# Side-chain changes in a minibinder against a bacterial methyltransferase domain

The target is a bacterial methylated-DNA-[protein]-cysteine S-methyltransferase DNA binding domain-containing protein.

Target sequence: MLKAGTANANYQRIWATVKAIPRGKVASYGQIADLAGLPGKARLVGRALGFAPKDLAVPWQRVINSQGKISFPPGSEYFEKQKGLLQSEEVVVLNGRIKLKQFQWQPDLTELLFTLQY

Starting minibinder: DDLEFFAAFFLPFYPEDDADDEEFARAFEAVKAALRAGEPPPPPPPGLDEEDAEELEEFFEEYLEYMREQ

Predicted starting complex, target first:
Amino acid sequence: MLKAGTANANYQRIWATVKAIPRGKVASYGQIADLAGLPGKARLVGRALGFAPKDLAVPWQRVINSQGKISFPPGSEYFEKQKGLLQSEEVVVLNGRIKLKQFQWQPDLTELLFTLQY
Amino acid sequence: DDLEFFAAFFLPFYPEDDADDEEFARAFEAVKAALRAGEPPPPPPPGLDEEDAEELEEFFEEYLEYMREQ
């Protein structure tokens, strides 16, 4: 929140890109970095998600690692929260993993043009 | 709690292995323990290059500032 008020344009790009993930789809941290015009900056995506303003309603649950793994290990409070949010979007979560071939966001050319208009 | 939420977003600093869920859980617990102690998360073995280490430190300092304001 405070850092969002002083955050550089990169946070805004990342938040906008994550908000563009369709309901029922997921994206990896690296994929979000690429689409936000920040290639190689997967770590910055994670950082931006941690500081996302609650009012912006950034769908952080849709962001997973490159192996399709939920961001939290089983047994943590947020594992159940991310899993529950994804399941409410009809994303199948098995053993903390999501089949990327089925659920990974694959923006078409039109979506890419709108996402990359930075 | 916010500590556990933030701990997940440090995990992109740690290697992702296809088959090692135990290593993932260990990294998460190490990050949580460090944040709880008010200390920067440990870098993954064999360490981070200078730019990545600086990025980790900057994220940690930003987290500390955020927590002071809560």

Every structure and binding outcome here comes from prediction, and none from measurement.

## The target's K69–P73 loop and R43

The first step combines F13Y, F24R and K32L, and its predicted effect on binding is unfavorable. In the starting design, F24 on binder helix 2 lies against target K69, S71, F72 and P73. Arginine gives up this packing and brings a positive charge close to K69, a likely source of repulsion. Binder Y13 keeps the contact with target R43, and position 32 has no steady contact in either form. F24R is the most plausible cause, though it is not tested alone. The starting design remains the parent, the best design so far.

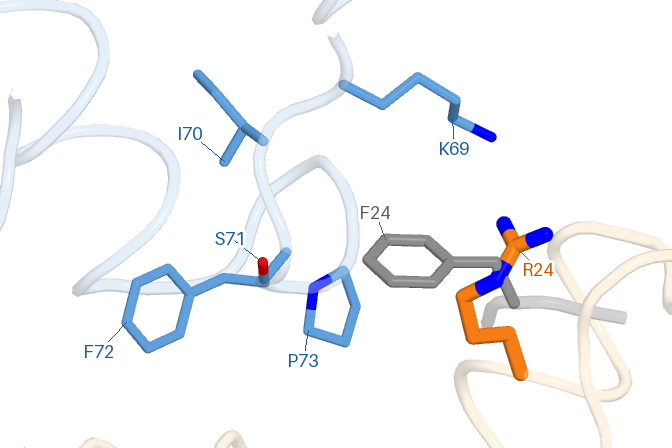
F24R near target K69, S71, F72 and P73, with the old side chain in gray, the new one in orange and target residues in blue. Throughout, dashed lines are the polar contacts of just the one model drawn; some don't hold up in repeat predictions, and the text doesn't count them.

With P12L, binding to the target rises in the model. Like proline, the leucine in binder helix 1 rests on target Y29 and R43 and makes a backbone hydrogen bond to R43. Elsewhere, binder D2 gains a salt bridge to target K54 and binder F5 reaches target G50, while binder D21 loses its salt bridge to target R97. Leucine may help by offering more nonpolar surface and a backbone better suited to a helix. P12L is carried forward.

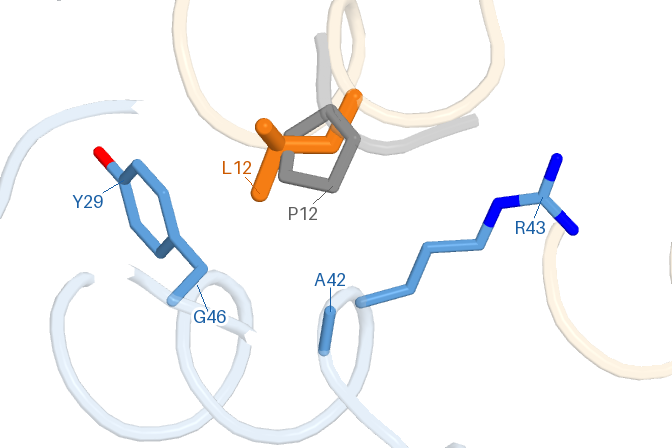
P12L beside target Y29, A42, R43 and G46.

For the binder carrying D1S, F24I and F28Y, predicted association is favored over the parent. S1 makes a backbone hydrogen bond to target E77 and removes a negative charge near that acidic residue. Helix 2 loses contact: I24 only grazes target P73 and Y28 packs against P73 alone, whereas both phenylalanines also reach target F72. Charge relief at the N-terminus is a reasonable explanation, but the contributions cannot be separated. All three changes enter the parent.

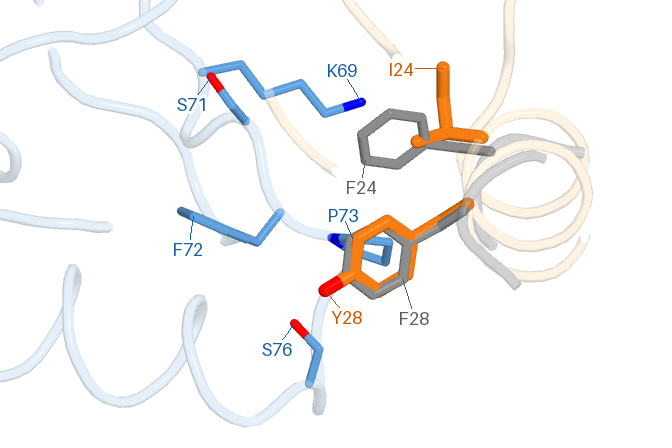
F28Y and F24I beside target K69, S71, F72, P73 and S76.

## The face around target G50 and F51, and the binder's periphery

The computed effect of F5D, L12F and M67L together is strongly unfavorable, and the variant cannot be placed on the target with confidence. In the parent, F5 sits among target G50, W60, F72 and Y78. An aspartate in this largely aromatic pocket would lose the ring's packing and probably bury an unpaired charge. L12F may also disturb the fit against target Y29 and R43, while binder M67 has no steady contact to lose. The changes are dropped.

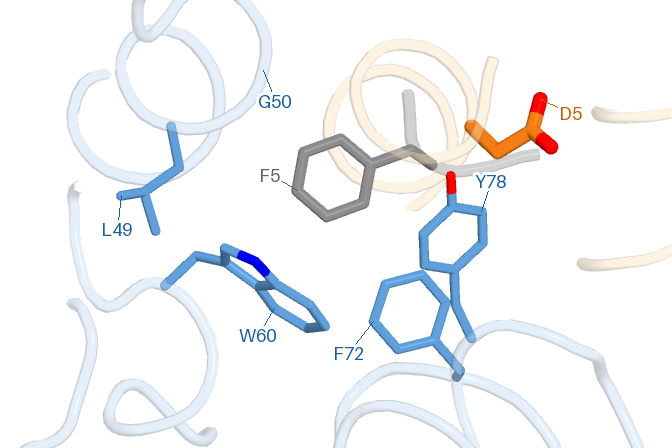
F5D, laid onto the earlier design's pose, among target L49, G50, W60, F72 and Y78.

With D2K, L12M and E62F, modelled binding drops sharply, and no reliable complex emerges. D2K replaces the acidic partner of target K54 with a like charge. E62F removes a helix 3 carboxylate that hydrogen-bonds to target Y11 and pairs with target R47, neither of which phenylalanine can do. L12M puts a more flexible chain at the position facing target Y29 and R43. The lost polar contacts are plausible causes, but none is isolated, and the parent stands.

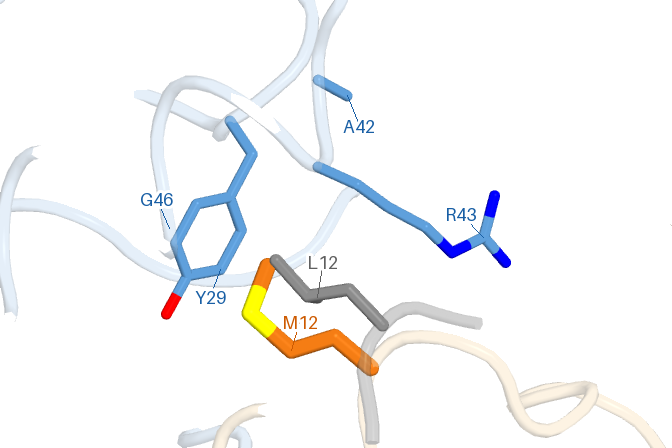
L12M beside target Y29, A42, R43 and G46.

For the E22A variant, predicted association is on par with the parent. Neither side chain at this helix 2 position makes steady contact with the target, which probably explains the indifference. The parent keeps E22.

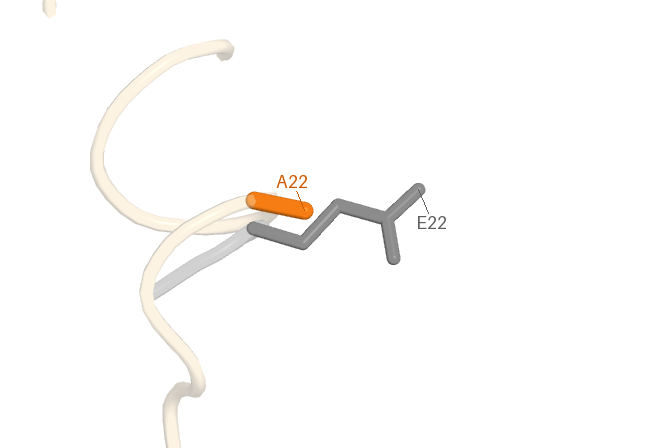
E22A, with no target residue close enough to be drawn.

F6Y has a strongly unfavorable effect on predicted binding. The tyrosine still lies against target G50 and F51 and adds a hydrogen bond to the G50 backbone, while binder E58 gains a salt bridge to target R47. These contacts do not explain the loss. One possibility is that stripping water from the hydroxyl costs more than the new bond returns. F6 stays.

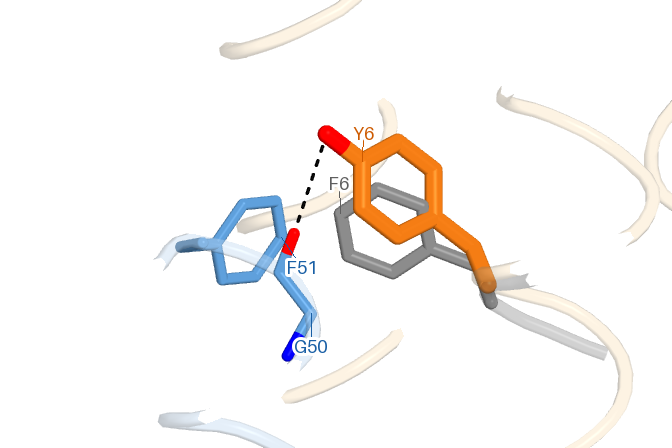
F6Y beside target G50 and F51.

With E69Q, binding holds steady in the model. The glutamate, near the end of binder helix 3, has no lasting target contact, and glutamine merely brushes target M1. The charge here appears to matter little, and the change is not kept.

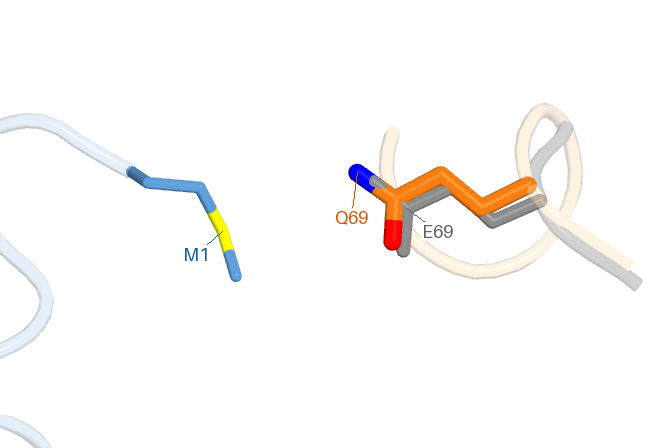
E69Q near target M1.

For the binder carrying Y66I, computed association is strongly disfavored relative to the parent. Both residues pack against target F51, and binder L11 gains a contact with target P73, so the contacts alone do not account for the result. A short, branched isoleucine may cover F51 less well than an aromatic ring does. Y66 is retained.

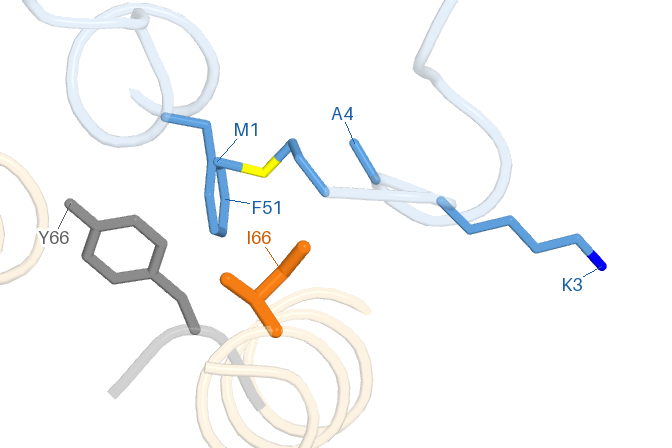
Y66I with target M1, K3, A4 and F51.

## The target's Q67–Y78 stretch, R43 and F51

I24Y is neutral for predicted binding. Where isoleucine only skims target P73, tyrosine packs against target S71, F72 and P73 and hydrogen-bonds to the S71 backbone. Binder A8 also gains contact with target S71, and binder Y28 with target F72. The fuller contact brings no evident benefit, which suggests that a large ring is optional here. The parent keeps I24.

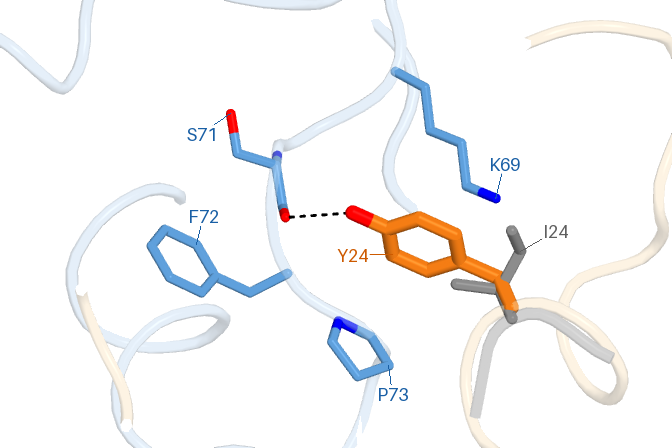
I24Y beside target K69, S71, F72 and P73.

With F13N, modelled binding falls steeply, and the binder's position on the target becomes uncertain. In the parent, F13 lies against target R43, whose long chain and flat guanidinium group make a good partner for an aromatic ring. Small, polar asparagine probably cannot replace that surface. The change is discarded.

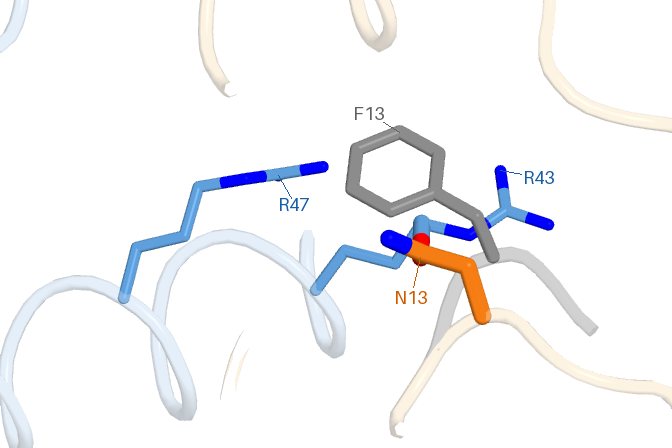
F13N near target R43 and R47.

For the D17N variant, expected association matches that of the parent. D17, in a binder loop, hydrogen-bonds to target Q67, while asparagine makes no steady contact. The bond seems to contribute little, as is common where water can replace a polar partner. D17 stays.

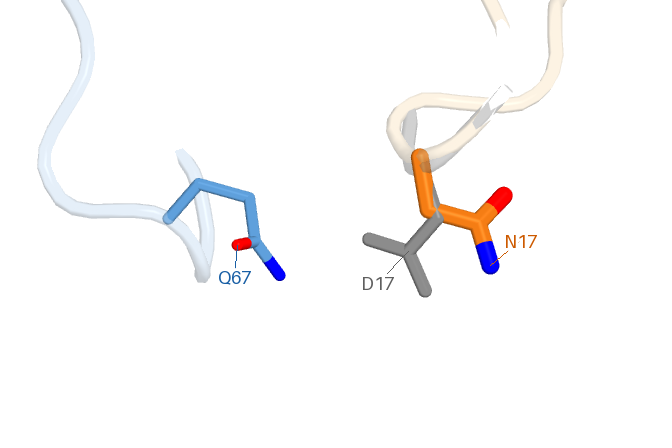
D17N near target Q67.

The predicted effect of F5M, L11F and A25G is strongly unfavorable. M5 keeps contact with target Y78 but no longer reaches G50, W60 or F72. F11 gains packing against target P73, and G25 loses alanine's faint contact with that residue. Further along helix 1, binder F9 leaves target Y29 and meets F72, and binder L12 loses both its packing and its backbone hydrogen bond to target R43. An underfilled pocket at position 5 would agree with the step containing F5D, although the bulkier F11 or a glycine in helix 2 could also contribute. None of the changes is kept.

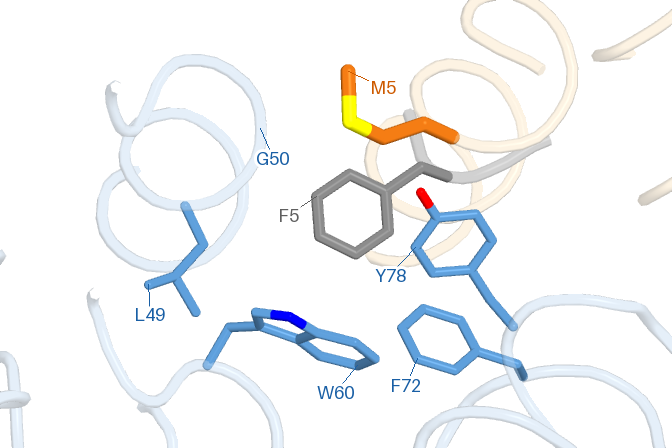
F5M among target L49, G50, W60, F72 and Y78.

With S1D, E4D and Y28F, binding drops in the model. D1 loses the backbone hydrogen bond to target E77 and returns a negative charge to its vicinity. D4, still near the like charge of E77, adds packing against target F72 and hydrogen bonds to the backbone of target E77 and Y78. F28 extends from target P73 to F72 and S76. Meanwhile, binder F9 exchanges target Y29, G46 and L49 for R43 and R47. This shift or the added charge may outweigh the new contacts, and the parent is unchanged.

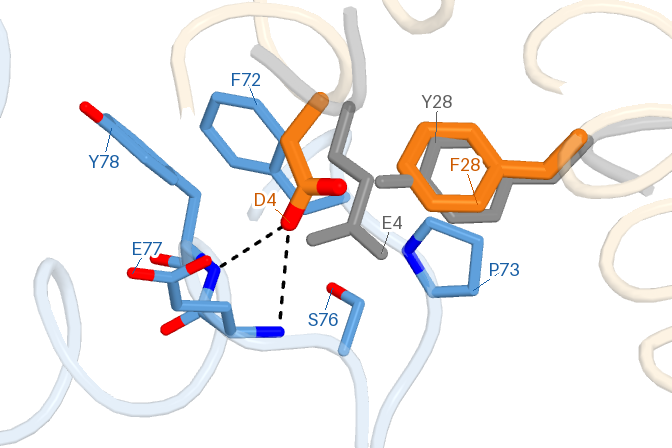
E4D and Y28F with target F72, P73, S76, E77 and Y78.

For the binder carrying A8G, predicted association is favored over the parent. Alanine packs against target F72, whereas glycine makes only glancing contact with S71 and F72. Elsewhere, binder I24 settles against target P73, binder Y28 reaches target F72, and binder E58 pairs with target R47. Glycine usually destabilizes a helix, but removing the methyl group here may let the neighboring side chains approach the target loop more closely. A8G is carried forward.

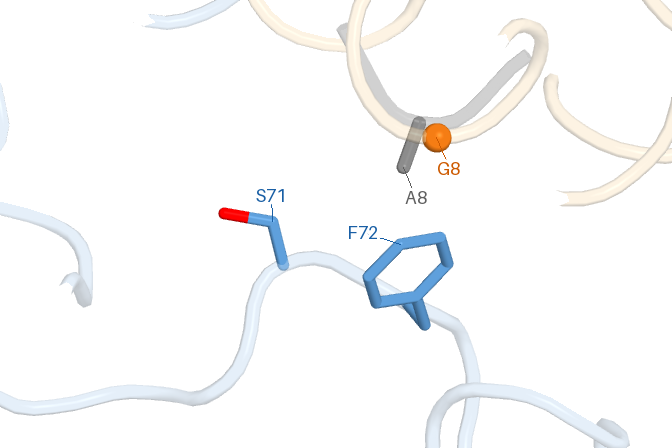
A8G beside target S71 and F72.

Y63F has a neutral effect on computed binding. Either ring makes only marginal contact with target F51, so the hydroxyl appears dispensable at the interface. The parent keeps Y63.

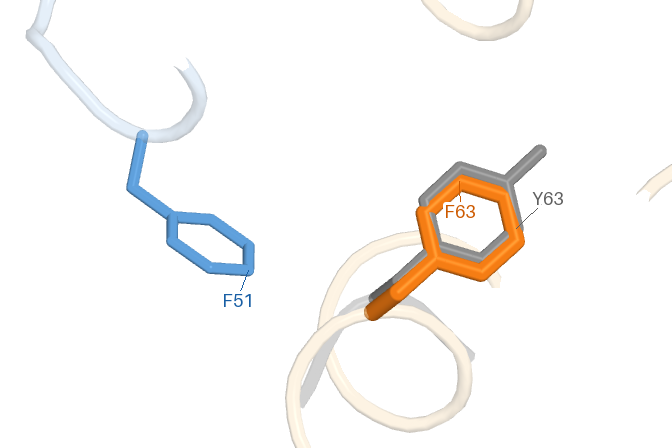
Y63F near target F51.

## The whole interface

The best design carries D1S, A8G, P12L, F24I and F28Y. Its predicted binding is far better than that of the starting design, and its interface is modelled with confidence.

Final sequence: SDLEFFAGFFLLFYPEDDADDEEIARAYEAVKAALRAGEPPPPPPPGLDEEDAEELEEFFEEYLEYMREQ

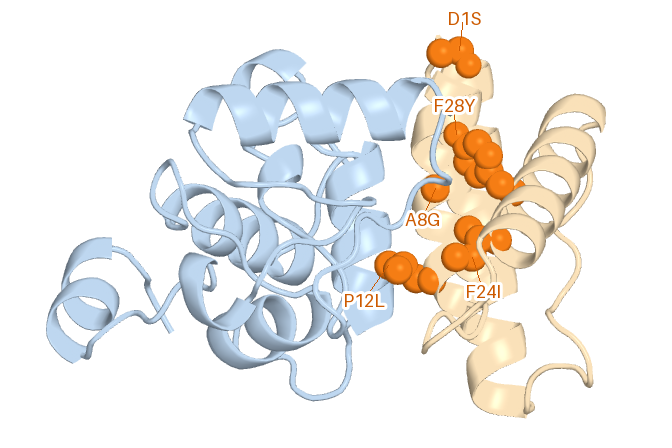
The final complex, with the target in pale blue, the binder in pale orange and the side chains that differ from the start as orange spheres.

The predictions favor a binder whose helix 1 presents a nonpolar, mostly aromatic face. F5 fills the pocket formed by target G50, W60, F72 and Y78, F6 covers target G50 and F51, and F9 lies against target Y29, G46, L49 and G50. Beside target R43, leucine is preferred to proline at binder position 12, and phenylalanine to asparagine at 13. Glycine is preferred to alanine at position 8, facing the target's S71–P73 loop, while position 24 accepts isoleucine or tyrosine.

On binder helix 3, the favored design keeps aromatic F59 and Y66 against target F51. Its acidic side chains meet the target's basic ones: D52 with R43, E58 and E62 with R47, and, from helix 2, D21 with K69. Near target E77, it has an uncharged serine at position 1.

Single changes argue against a ring hydroxyl at binder position 6, a small polar residue at 13 and isoleucine at 66. Combined changes argue, less directly, against replacing F5 or E62, or placing positive charge near target K54 or K69. Added contacts alone are a poor guide, since new hydrogen bonds appear in variants predicted to bind better, equally well and far worse.